# Side-chain recognition at a helical site on NADH-quinone oxidoreductase subunit E

A surface that mixes nonpolar and charged groups poses a chemical problem: a binder must shield the former from water without leaving the latter buried and unpaired. The site studied here, on bacterial NADH-quinone oxidoreductase subunit E, was of this kind, with helical alanines, leucines and a valine lying among arginines and histidines.

Target sequence: MSAAGAPQASHPDWRESVALALVRASAARPGPLLPALHALQGHFGYVPAQAVQLLATELNLSRAEVHGVITFYDFFRTTPPGQRIVRICQAEACQAMGSAALSAHAKSRLGIDFHQTTANGAVTLEPVYCLGNCACAPAMLIDERLYGRLDAARFDALVSAEVGP

Starting minibinder, 69 residues: SSKYEEAIFQIMETGMMNRKPAVILIKLLIGWAIEKGEKKLALMLLDDVKDYLSKEEYEKYKNEIEKIN

Computed backbone of the complex, before any changes:
């Protein structure tokens, strides 16, 4: 009997077969390292250390080249993310509507900076730059859910409702 | 390009903003592996997802994979 479906917020454990298939499918694209890294992080939630050798082998790159790309970009995580990912829009329209103050509040409320995860593992805080609907500024995502017209009080209420106090 | 590749890339692109069920992606990867003649990889993927498949689905994939040279 198969288990009930995993919550959408969770990521499966590393499976070499799946990682290999994702990397090989990505190799059909030009400049395949970045697509492969995005695929691995999208599926597993992060890019674990085992991926470096796999990517180097499958894409005919050195381990140093692969590692350099992973560490150059803020986007890639090398450890698992929190149970929820809160992304605060940094687009120019959102900044004009107060996203800097919202971001400062979020960092203070959660006790972390961007690209960090709370000590209890509940929330990873990240920037995002294009949400495609600036009429709702300032905006954030909690995982896939878009919220707009935010201030500190609404941020606190939404975060408490999604992840608990 | 392959219909499996298009679907796989679409899930990967939208999955950066949405978390998708892993089983659907793995099924697409099995289809892709069969299309590319990657028999060993297809068997490994099937074994990894077998607990999420009905007996009928599992046997269907198994039979398709065994047709690979």
């Amino acid at each position: 009997m198969s288990a009930a479906g995993a919550p959408q917020a969770s990521h499966p454990d590393w499976r070499e077969s799946v990682a290999l298939a994702l990397v090989r499918a990505s190799a059909a694209r030009p400049g395949p390292l970045l697509p492969a890294l995005h695929a691995l992080q999208g599926h597993f939630g992060y890019v674990p250390a085992q991926a470096v050798q796999l990517l180097a082998t499958e894409l005919n790159l050195s381990r140093a080249e692969v590692h350099g790309v992973i560490t150059f970009y803020d986007f890639f995580r090398t450890t698992p993310p929190g149970q929820r990912i809160v992304r605060i829009c940094q687009a120019e329209a959102c900044q004009a509507m107060g996203s800097a103050a919202l971001s400062a509040h979020a960092k203070s409320r959660l006790g972390i900076d961007f690209h960090q995860t709370t000590a209890n593992g509940a929330v990873t805080l990240e920037p995002v730059y294009c949400l495609g609907n600036c009429a709702c500024a300032p905006a954030m995502l909690i995982d896939e859910r878009l919220y707009g017209r935010l201030d500190a009080a609404r941020f606190d209420a939404l975060v408490s409702a999604e992840v608990g106090p | 390009s392959s219909k499996y590749e298009e679907a796989i890339f679409q899930i990967m692109e939208t999955g950066m903003m949405n978390r998708k069920p892993a089983v659907i992606l793995i099924k697409l990867l099995i289809g892709w592996a069969i299309e590319k003649g990657e028999k060993k990889l297809a068997l490994m993927l099937l074994d990894d997802v077998k607990d999420y498949l009905s007996k009928e689905e599992y046997e269907k994939y198994k039979n398709e994979i065994e047709k690979i040279n």

All structures and binding effects were computed rather than measured, and may be mistaken. Each variant was made from the best design so far, termed the baseline, and compared with it.

## Contacts along the target helix

In the starting model, all three binder helices met the target helix bearing S17 to A25. With L45F in place on binder helix 3, predicted binding was far weaker than for the baseline. Leucine had rested against target S17, V18 and A21, whereas the variant could not be placed reliably. The rigid ring was probably too bulky for this position, and leucine was retained.

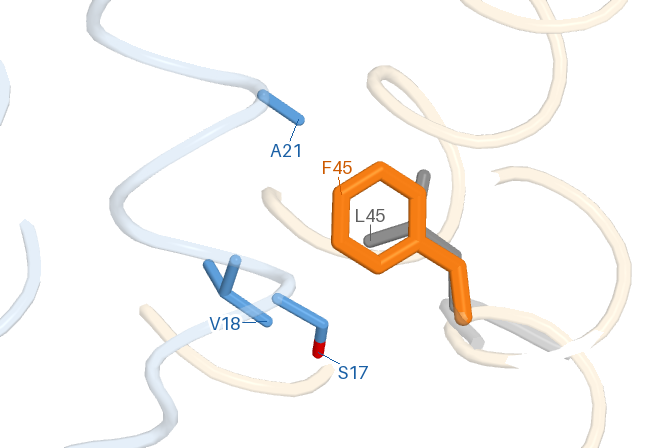
L45F overlaid on the earlier pose, with the old side chain gray, the new one orange, and target S17, V18 and A21 blue. Here and below, any dashes link polar atoms that lie close in one sampled model; the discussion ignores those that don't recur across predictions.

As long as it carried F9I on helix 1, the binder was expected to underperform the baseline. Phenylalanine had lain against target A25 and R29, and isoleucine yielded no dependable binding geometry. A flat ring plausibly covered the alanine methyl and the long arginine side chain better than a shorter, branched group could. The mutation was dropped.

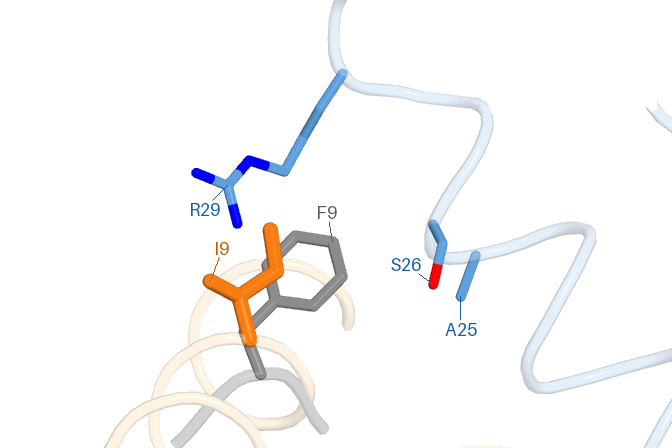
F9I beside target A25, S26 and R29.

The modelled affinity of the L25S variant, altered on helix 2, seemed about the same as that of the baseline. Leucine had contacted target L22 and H43, while the small, polar serine only grazed H43. Elsewhere, binder N18 and A22 gained contacts with target H11 and P12, respectively, and binder R19 approached the like-charged target R84. These changes may have balanced out. Leucine was kept.

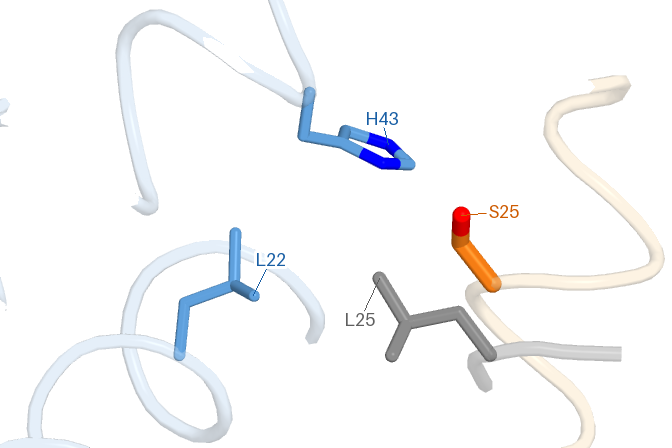
L25S beside target L22 and H43.

Predicted affinity for F9L, on helix 1, was classed as compromised. The ring that had met target A25 and R29 was again removed, and again the complex became uncertain. Since leucine and isoleucine branch differently yet both fell short, hydrophobicity alone appeared insufficient here. The starting design remained the baseline.

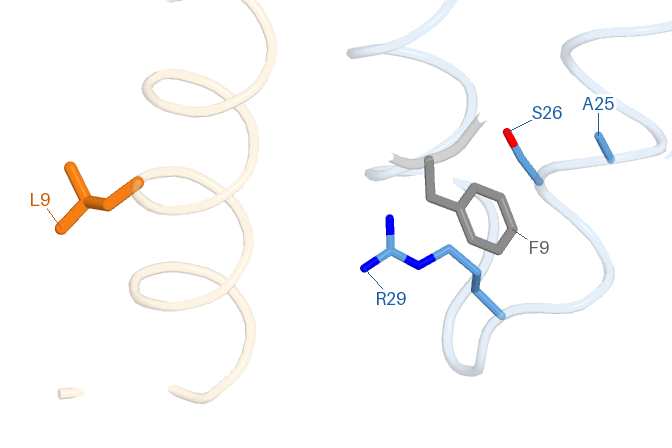
F9L overlaid on the earlier pose, near target A25, S26 and R29.

The computed effect of F9Y/M16P on binding was an improvement. Tyrosine kept an aromatic ring against target R29 and formed a hydrogen bond to the backbone of target A25. In the loop after helix 1, methionine had contacted target H38, whereas proline only brushed target E144. The hydrogen bond may have helped, as may a stiffer loop, but neither mutation was tested alone. Both were carried forward.

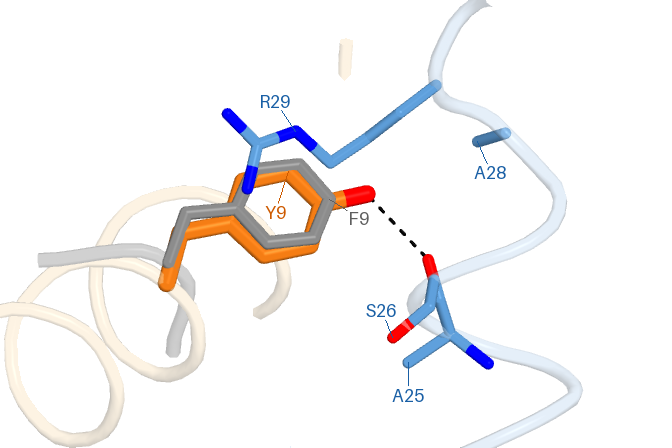
F9Y with target A25, S26, A28 and R29.

With M44E/L45I in place on helix 3, binding was predicted to be far weaker. Both original residues had touched target S17, with leucine also reaching V18 and A21, but the variant had no trustworthy placement. Glutamate may have been costly to strip of water, or the β-branched isoleucine may have fitted poorly. Their effects could not be separated, and neither was kept.

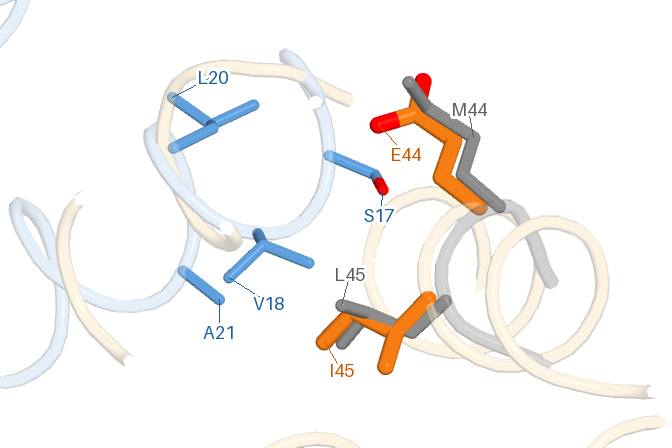
M44E/L45I overlaid on the earlier pose, near target S17, V18, L20 and A21.

## The patches around target A39 and V18

Provided that it included M12F on helix 1, the binder was expected to outbind the baseline. Methionine had by then contacted only target A39, whereas phenylalanine spanned target L22, A39, G42 and H43. Binder M17 also gained a contact with target L146. Alanine and glycine leave a helix surface relatively open, which probably suited a broad ring. M12F joined the baseline.

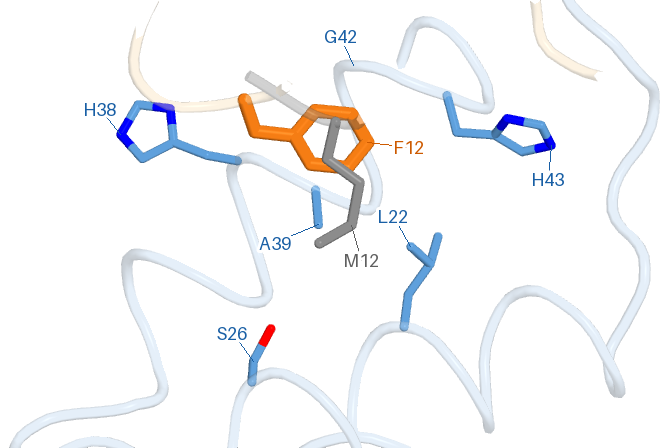
M12F among target L22, H38, A39, G42 and H43.

The L45V variant, shortened on helix 3, appeared to have higher predicted affinity and became the baseline. Valine retained target S17 and V18 but no longer reached A21. The binder's M44 backbone gained a hydrogen bond to target S17, while its M17 and A22 met target L131 and P12. Contacts were lost between binder F12 and target L22, and between binder L41 and target S17. The smaller side chain may have let the binder settle into a more favorable position.

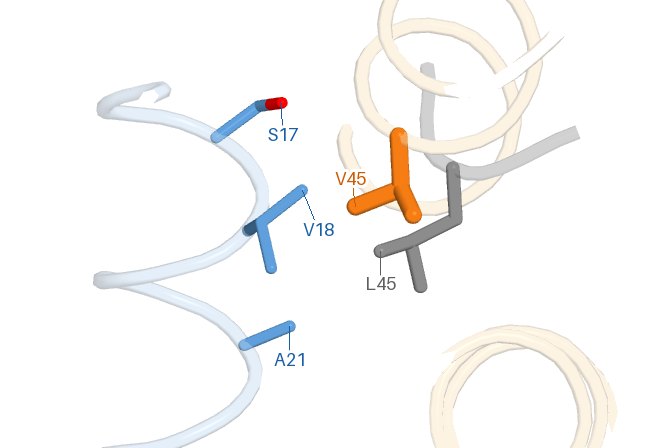
L45V against target S17, V18 and A21.

## The margins near target P12 and A28

Computed affinity for A22H, on helix 2, was classed as severely compromised. Alanine had touched only target P12. Histidine contacted target H11, P12 and H43 and hydrogen-bonded to the backbone of target S10. These added contacts did not explain the loss, and the baseline kept alanine.

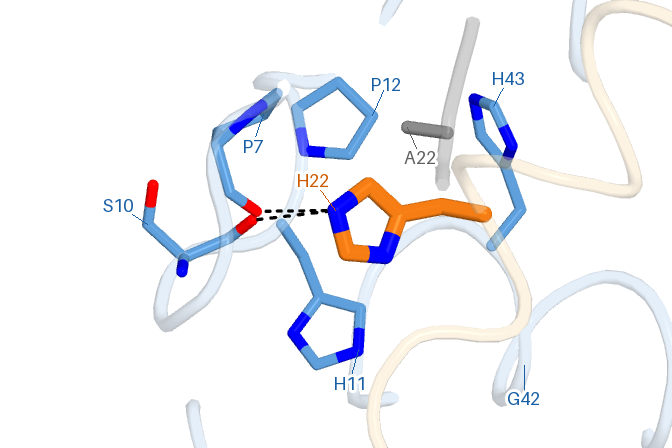
A22H with target S10, H11, P12 and H43.

The predicted effect of E5K, early in helix 1, was a large reduction in binding. Glutamate had rested on target A28, and no convincing complex emerged with lysine. Reversing the charge may have introduced repulsion from the neighboring target R29. Glutamate was retained.

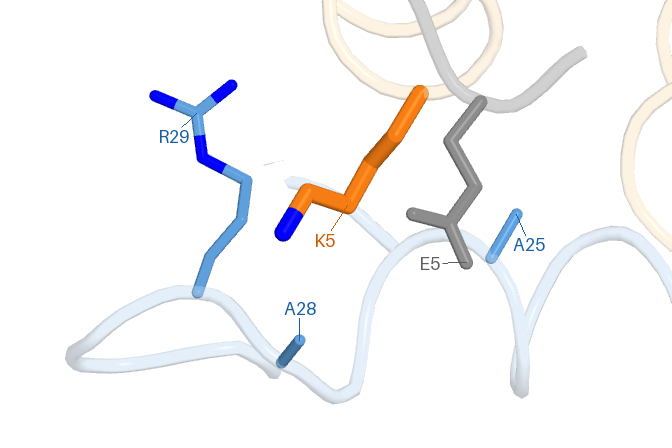
E5K near target A25, A28 and R29.

With P16K/W32Y in place, modelled binding was far weaker than for the baseline. The loop proline had come to lie against target R87 and L141, while lysine found no lasting partner. On helix 2, tyrosine preserved tryptophan's contacts with target R24 and A25 and added a hydrogen bond to the R24 backbone. Binder I8 and L41 gained contacts with target A25 and S17, but binder A22 and I26 parted from target P12 and H43. A looser loop, a positive charge near target R87 or the smaller ring could each have contributed. Both mutations were discarded.

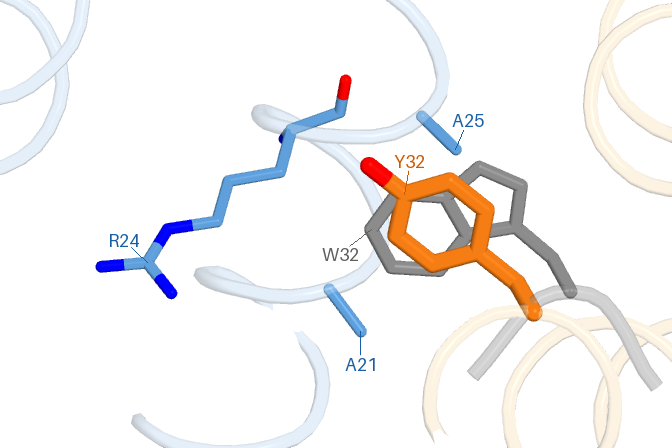
W32Y beside target A21, R24 and A25.

Carrying P21A on helix 2, the binder was expected to fall far short of the baseline. Proline had made no persistent contact with the target, yet its replacement left the binding mode uncertain. Direct contacts therefore offered no explanation, although an effect on backbone shape was possible. The baseline was unchanged.

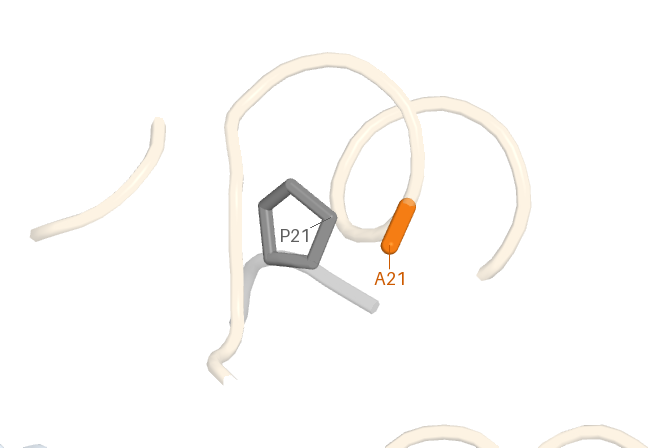
P21A overlaid on the earlier pose, with no target residue close enough to be drawn.

The P21A/A22H variant seemed to have higher computed affinity than the baseline. The new alanine, like the proline, stayed clear of the target. Histidine kept its predecessor's contact with target P12 and again reached target H43 and the S10 backbone, but now also hydrogen-bonded to H43. Binder F12 regained target L22, and binder P16 and N18 met target E144. Meanwhile, binder E6 lost a salt bridge to target R29, and binder M17 left target L131 and L141.

Each mutation alone had been strongly unfavorable in the same background, so the gain belonged to the pair. Removing proline's backbone constraint may have allowed histidine to adopt a better hydrogen-bonding geometry. Both were carried forward.

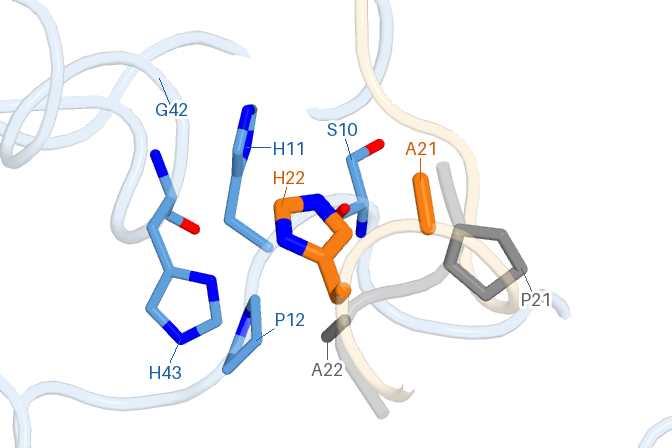
P21A/A22H with target S10, H11, P12, G42 and H43.

## The helical face and its adjoining loops

Predicted affinity for V45A, on helix 3, was classed as greatly compromised. Valine had covered target S17 and V18, whereas the alanine variant lacked a well-defined placement. A lone methyl group was probably too small to fill a space that accepted leucine and favored valine. Valine stayed.

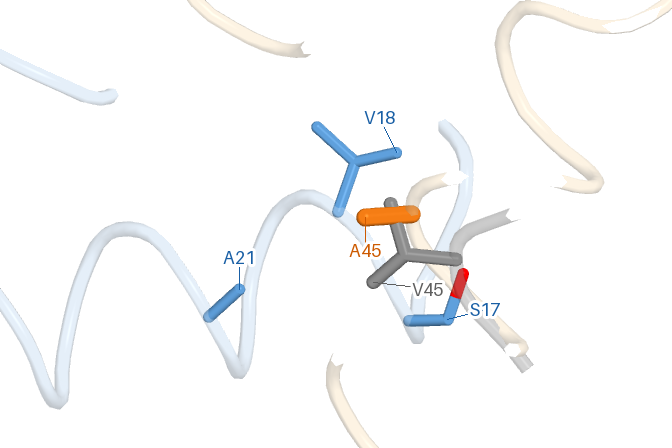
V45A overlaid on the earlier pose, near target S17, V18 and A21.

Judged against the baseline, the modelled effect of M17Y/W32E was a large reduction in binding. The loop methionine had only skimmed target G42 and H43, while the helix 2 tryptophan had lain across target R24 and A25. The variant's contacts could not be assigned reliably. Losing the broad indole surface was a plausible cause, even though glutamate could in principle pair with arginine, but the tyrosine may also have contributed. Neither mutation was kept.

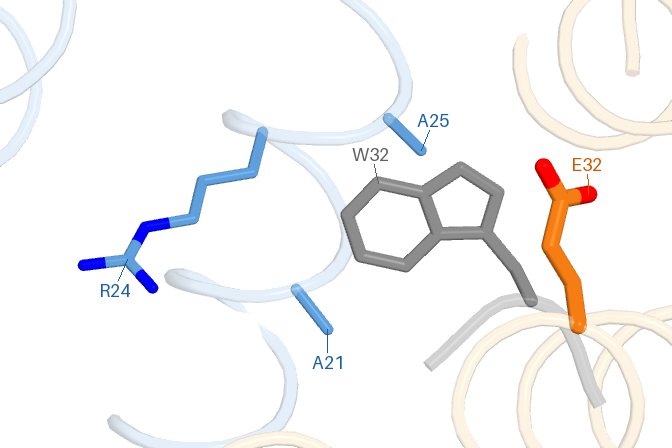
W32E overlaid on the earlier pose, near target A21, R24 and A25.

With F12M/R19L in place, predicted binding was about the same as for the baseline. On helix 1, methionine held target A39 and G42 but lost L22, and neither residue at binder position 19 engaged the target steadily. Binder Y52 gained target R15, while binder P16 lost target R87. The phenylalanine may have mattered less in this background, or R19L may have offset its removal. The baseline was retained.

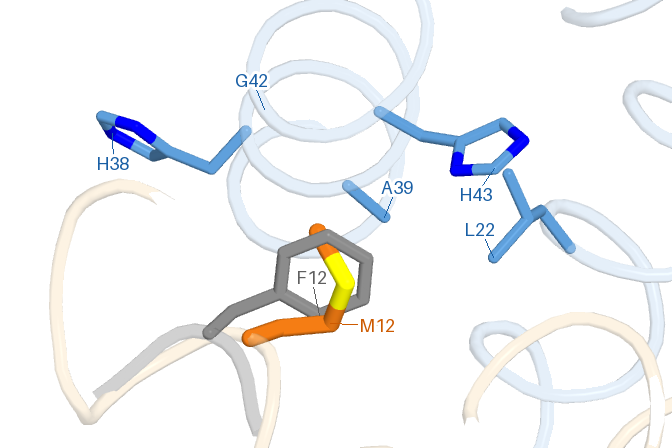
F12M among target L22, H38, A39, G42 and H43.

As long as D48Q was included on helix 3, the binder was expected to underperform the baseline by a wide margin. Aspartate had lain against target R15 and hydrogen-bonded to target S17, whereas glutamine gave no credible bound arrangement. Removing the negative charge probably weakened attraction to the arginine, and the longer side chain may have displaced the hydrogen bond. Aspartate was kept.

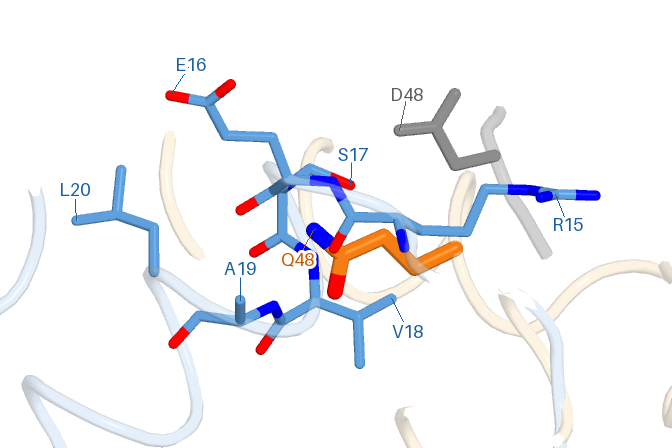
D48Q overlaid on the earlier pose, near target R15, E16, S17 and V18.

## The interface as a whole

The best design carried F9Y/M12F/M16P/P21A/A22H/L45V. It was predicted to bind far better than the starting design, and its interface was modelled with confidence.

Final sequence: SSKYEEAIYQIFETGPMNRKAHVILIKLLIGWAIEKGEKKLALMVLDDVKDYLSKEEYEKYKNEIEKIN

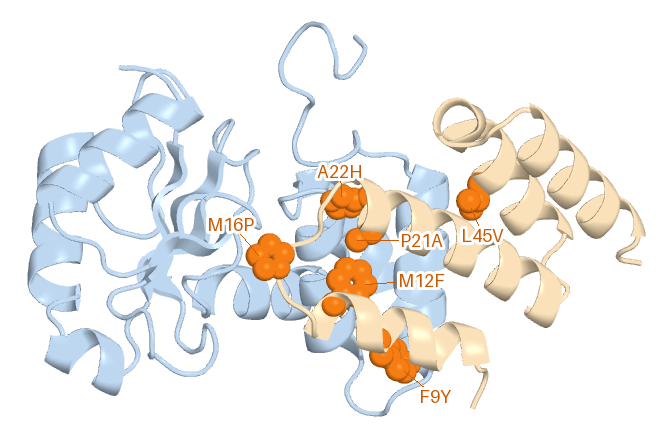
The final complex, with the target pale blue, the binder pale orange, and side chains that differ from the start shown as orange spheres.

The predictions favored aromatic binder residues over the target's small helical side chains: tyrosine at position 9 against target A25 and R29, tryptophan at 32 against target R24 and A25, and, less strictly, phenylalanine at 12 against target L22, A39 and G42. Position 45 called for a medium-sized aliphatic group, with valine faring best against target S17 and V18. Binder L29 and L41 supplied further nonpolar contact, and binder E38 paired with target R24, although none of these was varied. Binder position 25 tolerated serine.

At the margins, the predictions favored acidic residues at binder position 5, near target A28, and position 48, near target R15 and S17. They also favored designs with proline at 16, though its contribution was never isolated, and histidine at 22 when accompanied by alanine at 21. The changes to avoid, on these predictions, were branched aliphatic residues at 9, phenylalanine or alanine at 45, lysine at 5, glutamine at 48, and either P21A or A22H without the other.